Researcher: This site on a flavin reductase from Pseudomonadota mixes tyrosines and small hydrophobic residues with charged side chains and polar loops. How does a binder cover such a surface without paying too much for the water it displaces?

The target sequence is MSESVAIDRTQFREAMARLGAAVNIVTTKGPEGDVGITVSAVCSVTDDPATVLVCINRSSRQHDIFKATGVLCVNILSHKDEELSPIFAGKDNLPMPERFARAHWTRLVTGAPVLESAAASLDCKVEQTVEVGTHTVFFCAVQAIHLGSSTSGLIYHGRAYHHLHRQPQ

The starting minibinder, 79 residues long, is RRKSREEMEEELFEAMFAEFERAVRAGEADEEFIDRFLFGLPYLALILGFPEDYAAIASDPEFRRRLKRAMRRRLREAR

Modelled complex:
Amino acid sequence: MSESVAIDRTQFREAMARLGAAVNIVTTKGPEGDVGITVSAVCSVTDDPATVLVCINRSSRQHDIFKATGVLCVNILSHKDEELSPIFAGKDNLPMPERFARAHWTRLVTGAPVLESAAASLDCKVEQTVEVGTHTVFFCAVQAIHLGSSTSGLIYHGRAYHHLHRQPQ
Amino acid sequence: RRKSREEMEEELFEAMFAEFERAVRAGEADEEFIDRFLFGLPYLALILGFPEDYAAIASDPEFRRRLKRAMRRRLREAR
């Protein structure tokens, strides 16, 4: 029997609430239409080659679609995108087409939806996945980038959303 | 067996109120915080690992009103 450390989930959740994380909507072009989900678990891995990771809960209805398509776009939300975050987290149980109808989307190279209002979007091919507990880590090779007109950010910290704007010089 | 809607609502209510309680103890909660907390409730349910069915409950106006009343009561008791 391997020794394991039993961390209190309540304490872990409080620690993560203090981290402060950029809010993203991760999208793909599924066989039955466009799919997206709100995610904060995104991290740059390396810039040579340009690689990010995304963590998606295996119990999410969208999880298997992302694995099957092998492509995704990371849409890094600007402050203007705040209302989309709860929508793509399931607010009002909106059908997926109605969620996408709340914003303007384009496409780059993979066919995954690209949010026009995002601060930046990373259009990716999934190179590798690793399962860890309840989640799958998707390692994604960036194929194309869209830089939006806003450099502001949207952060989830302390169980609420916050807007970040560049400080005036 | 599958959980009833009622059982799912109580699970979610308890989890959400516990998260609010932690914000109170951290000195982060006031009346203005309550509306911001409720606005992000669908996402909070998602990051806590609740199935998507719970996000619909988190959006339900009656559930939100019940939770809001409990949160306001808790703030009054904390002063």

Modeller: Every structure and binding outcome here is computed, not measured. At the start, binder helix 2 lies across target P86, A89, Y156 and Y161. Helix 1 meets target T10 and R159, while helix 3 reaches target R61 and the loop from G90 to N93. Each mutant is built on, and compared with, the incumbent, the best design so far.

Researcher: What does the binder mutation E52D do?

Modeller: It is predicted to be harmless but no gain, so it is not kept. The shorter acid retains the salt bridge to target R61 and gives up the hydrogen bond to Q62, which therefore seems dispensable.

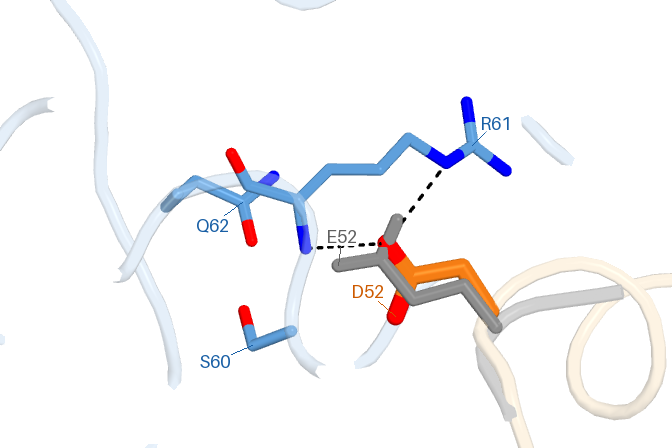
E52D beside target S60, R61 and Q62, with the old side chain in gray, the new one in orange and target residues in blue. These views use one predicted model apiece and draw its polar contacts as dashes; the text counts only contacts that most of the models share.

Researcher: And E28L/F39N?

Modeller: Computed binding goes down, and the incumbent stays. Binder F39 rests against target E82, E83, P86 and Y161, a patch that asparagine only grazes, and binder P42 and Y43 also lose contacts. Position 28 skims target G158 either way, so the missing ring is the likelier cause.

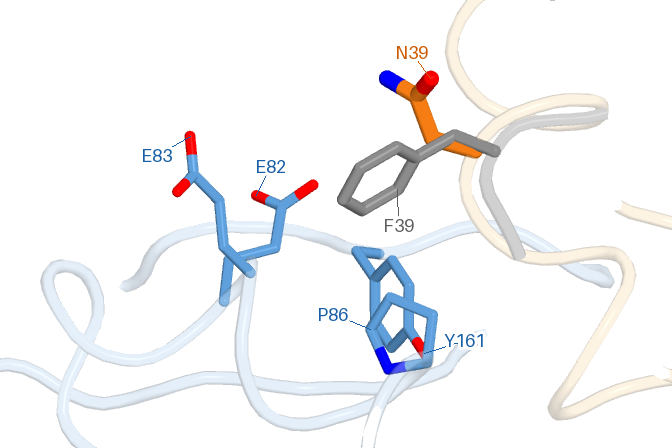
F39N with target E82, E83, P86 and Y161.

Researcher: How about G40V/E52Y?

Modeller: This mutant is far less likely to bind, by the model, and is dropped. It has no reliable placement, so its contacts cannot be read. Valine might crowd target Y156 and Y161, which lie near binder G40, and tyrosine cannot reproduce the salt bridge to target R61, but both ideas are conjecture.

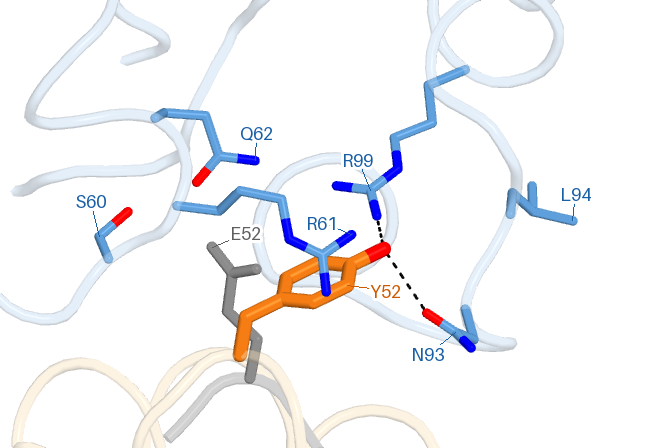
E52Y with target R61, Q62, N93 and R99.

Researcher: What happens with F39L/L46K?

Modeller: It is a much poorer predicted binder and is discarded. Leucine at 39 still meets target E82 and Y161 but loses E83 and P86. Lysine at 46 stays against target A89 and adds a hydrogen bond to the T38 backbone. Reduced coverage, a partly buried charge or both could be responsible.

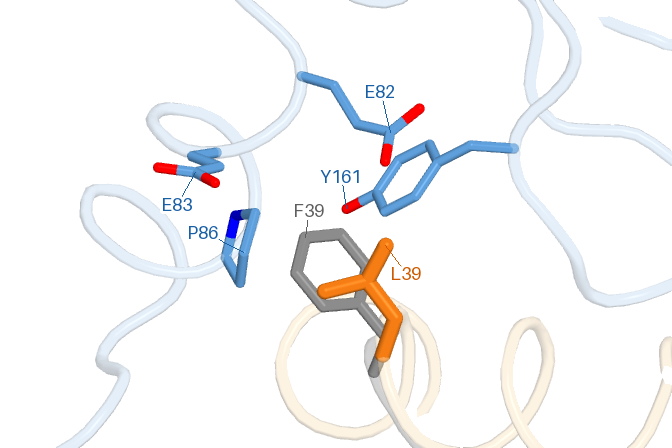
F39L with target E82, E83, P86 and Y161.

Researcher: What about Y43F?

Modeller: It is predicted to be helpful and becomes the incumbent. The tyrosine hydrogen-bonds to target S40. Phenylalanine cannot, but it keeps target T38, A89, Y156 and Y161 and settles against V39 and S40. The gain comes even though binder E52 loses its salt bridge to target R61. Perhaps the hydroxyl's bonds do not repay the cost of stripping away its water.

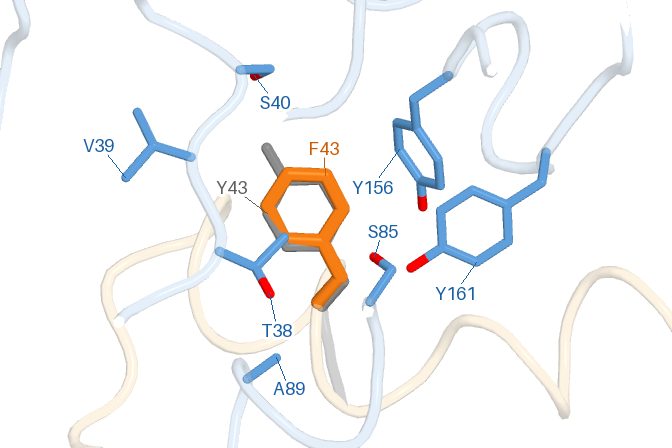
Y43F among target T38, V39, S40, A89, Y156 and Y161.

Researcher: And R22F/A23R/P42R?

Modeller: Computed binding falls sharply, so none is kept. Binder F22 lies against target T10, E14 and R159, and binder R23 hydrogen-bonds to the target G158 backbone. However, arginine at 42 keeps only target K91, losing proline's contacts with P86 and A89, and binder L46 leaves target I37. Disturbing helix 2 plausibly outweighs the additions, though no mutation is isolated.

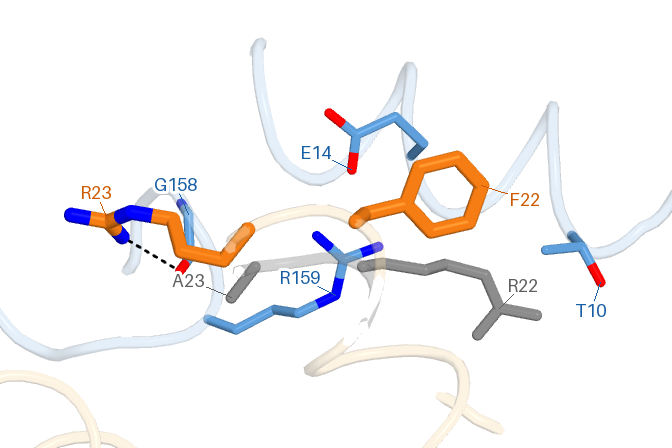
R22F/A23R with target T10, E14, G158 and R159.

Researcher: How does R22L/A55G fare?

Modeller: It is a better predicted binder, and both mutations carry forward. Binder R22 hydrogen-bonds to target T10 but sits near the similarly positive R159. Leucine touches both without that repulsion. Glycine at 55 trades firm contact with target G90 for a light approach along the loop, and binder S59 gains a hydrogen bond to target D92. Either mutation could supply the benefit.

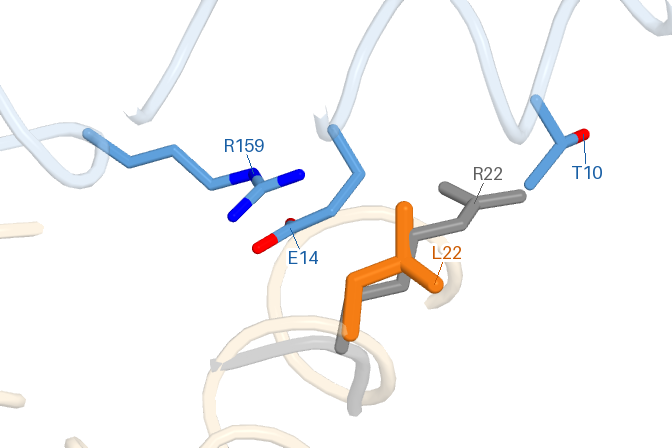
R22L with target T10, E14 and R159.

Researcher: What does E28L do alone?

Modeller: Computed binding is essentially unchanged, as is the incumbent. Leucine sits more closely against target G158 to no evident benefit. That supports blaming F39N for the earlier pair's decline.

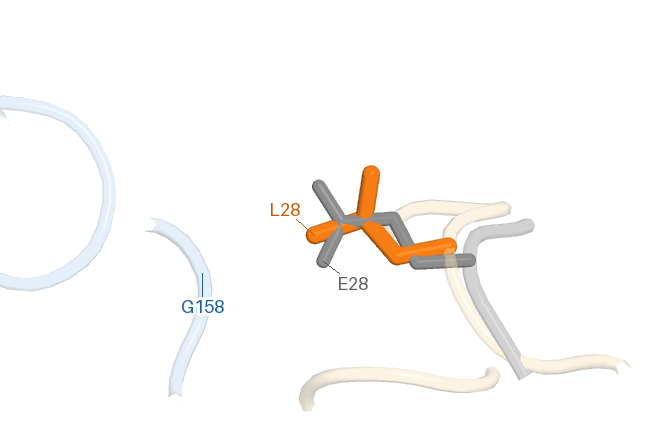
E28L beside target G158.

Researcher: And F43V?

Modeller: It is predicted to be harmful, so phenylalanine stays. Valine reaches target Y156 and Y161 but loses the ring's contacts with target V23, T38, V39 and S40. It seems too small for the pocket, and a restored salt bridge between binder E52 and target R61 does not compensate.

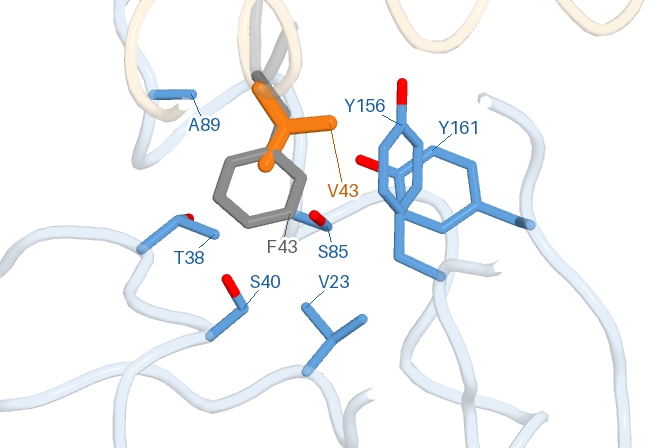
F43V among target V23, T38, S40, Y156 and Y161.

Researcher: What comes of F43N/L46Y/S59E?

Modeller: The model makes it far less likely to bind, and it is set aside. Asparagine only brushes the pocket that binder F43 fills. Tyrosine at 46 keeps target I37 but exchanges A89 for N57. Glutamate at 59 replaces serine's hydrogen bonds to target D92 with a nearby like charge. Each could contribute.

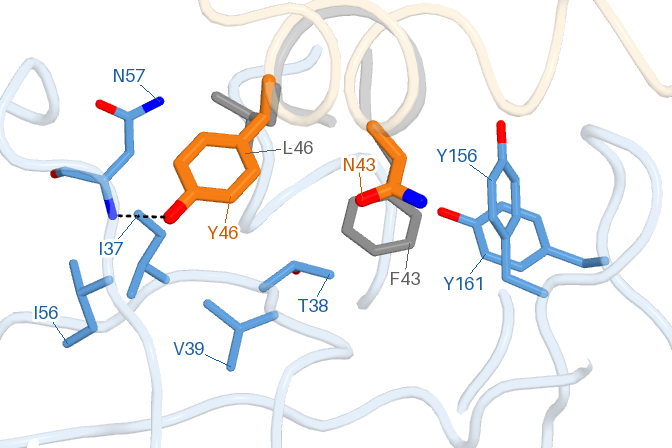
F43N/L46Y with target I37, T38, N57, Y156 and Y161.

Researcher: And A23G/F37R/L46F?

Modeller: Computed binding drops steeply, and the incumbent stands. The complex is too uncertain to supply new contacts. Binder F37 leans on target R159, where arginine might be repelled. Phenylalanine might not fit leucine's place by target I37 and A89, and glycine might loosen helix 1.

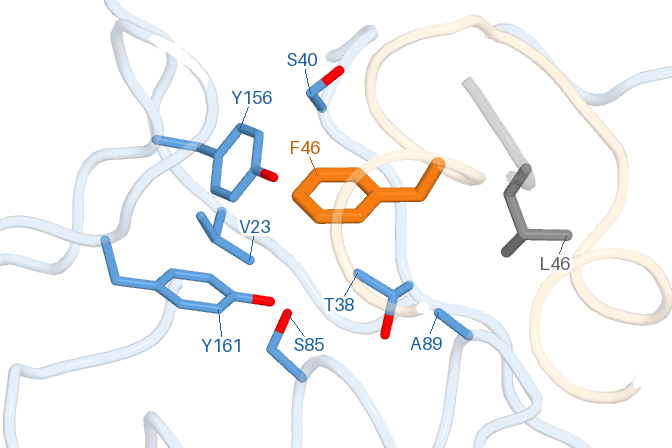
L46F with target T38, S40, A89, Y156 and Y161.

Researcher: What about F43T?

Modeller: It is a poorer predicted binder and is not kept. Threonine hydrogen-bonds to target S85 and Y161 and touches Y156, but gives up the ring's reach to T38, V39 and S40. These polar bonds, even with new contacts from neighbouring binder residues, apparently cannot replace a filled pocket.

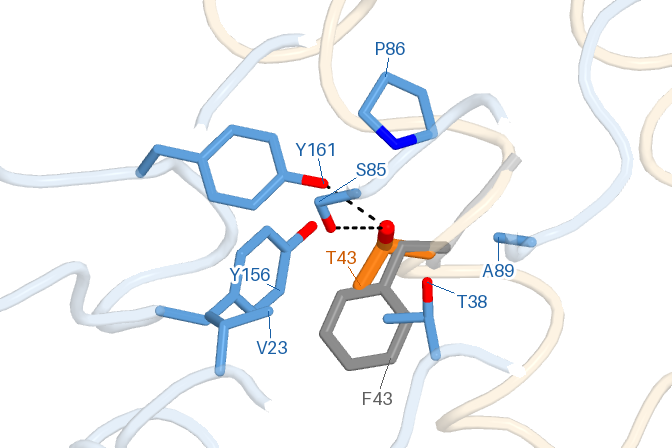
F43T among target T38, S85, Y156 and Y161.

Researcher: How does E28Y/F33L/L44A compare?

Modeller: It is predicted to be harmless, without displacing the incumbent. Tyrosine at 28 adds hydrogen bonds to target E14 and R159, while binder positions 33 and 44 remain marginal contacts. The new bonds may merely replace bonds to water, or small gains and losses may cancel.

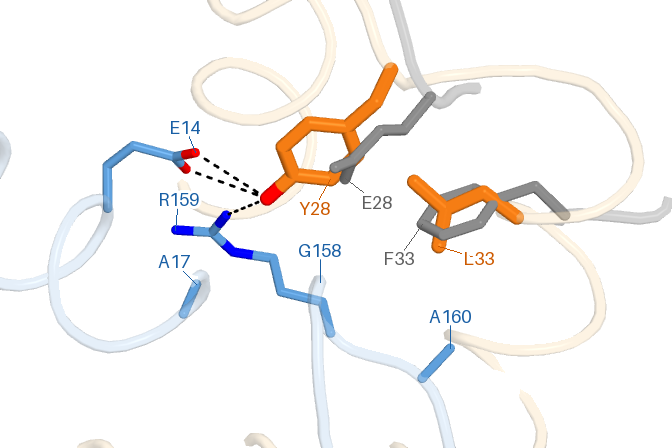
E28Y/F33L with target E14, G158, R159 and A160.

Researcher: And A23V/D53E/A56G?

Modeller: Computed binding goes up, making this the incumbent. Alanine at 56 rests on target N93, whereas glycine uses its backbone to hydrogen-bond with N93 and the G90 backbone. Binder V23 and E53 make only glancing contact, and binder E19 loses a backbone hydrogen bond to target R159. Removing the methyl may let helix 3 approach the loop, but A56G is not tested alone.

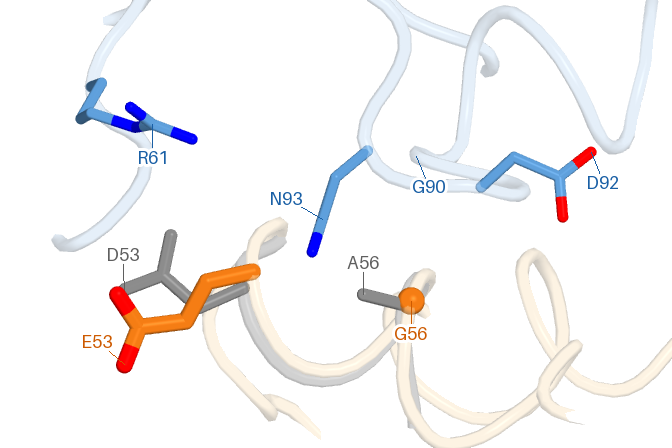
D53E/A56G with target R61, G90, D92 and N93.

Researcher: What does M8K/L46Q do?

Modeller: Predicted binding holds level, and neither mutation is adopted. Glutamine preserves leucine's contacts with target I37 and A89 and adds a hydrogen bond to the T38 backbone, so a neutral polar group seems tolerable here. Binder position 8 has no lasting target contact in either form.

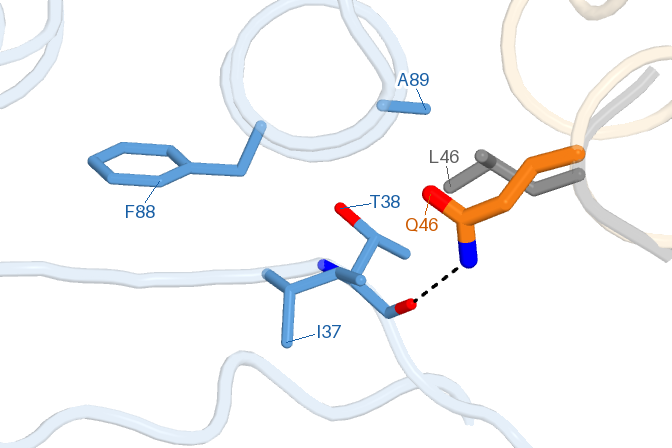
L46Q with target I37, T38, F88 and A89.

Researcher: And M8K by itself?

Modeller: It is about as likely to bind as the incumbent, by the model, and is left out. Neither side chain engages the target steadily, and the result suggests that L46Q is also roughly neutral.

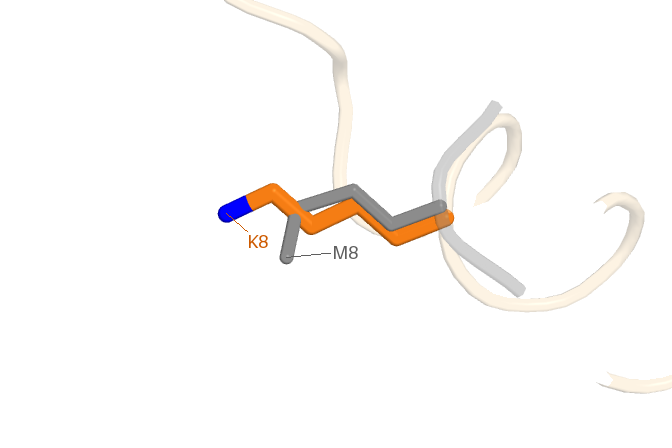
M8K, with no target residue near enough to draw.

Researcher: What about F43G?

Modeller: It is predicted to be harmful and is rejected. The ring's contacts with target T38, V39, S40, Y156 and Y161 vanish, leaving a faint touch on A89. As with valine and threonine, an underfilled pocket is the likely reason.

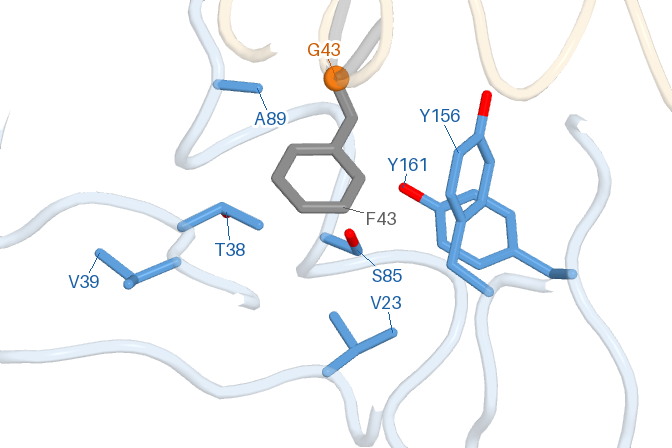
F43G among target T38, V39, A89, Y156 and Y161.

Researcher: Which design is best overall?

Modeller: The one carrying R22L/A23V/Y43F/D53E/A55G/A56G. It is a far better predicted binder than the start, with a confidently modelled interface.

Its sequence is RRKSREEMEEELFEAMFAEFELVVRAGEADEEFIDRFLFGLPFLALILGFPEEYGGIASDPEFRRRLKRAMRRRLREAR

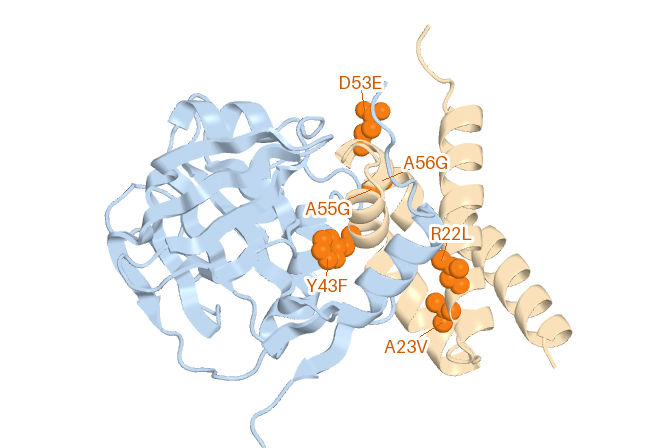
The whole final complex, with the target pale blue, the binder pale orange and side chains that differ from the start as orange spheres.

Researcher: So what does this target want from a binder?

Modeller: The predictions favor a hydrophobic face on helix 2. The clearest preference is phenylalanine at 43, between target T38, V39, S40, Y156 and Y161, where it outperforms tyrosine, valine, threonine and glycine. Combined mutations suggest keeping binder F39 against target P86 and Y161, and binder P42 against target P86 and A89. Position 46 accepts leucine or glutamine beside target I37 and A89.

On the flanks, where the evidence also comes from combinations, the favored design meets target R159 with acidic E19 and nonpolar L22 and F37. It faces the target's G90 to N93 loop with glycines at 55 and 56 and a hydrogen-bonding serine at 59.

The predictions argue against shrinking the central rings and, more tentatively, against putting positive charge near target R159, negative charge near target D92, or large or charged replacements at binder positions 40, 42 and 46. An added hydrogen bond alone is no assurance of better computed binding.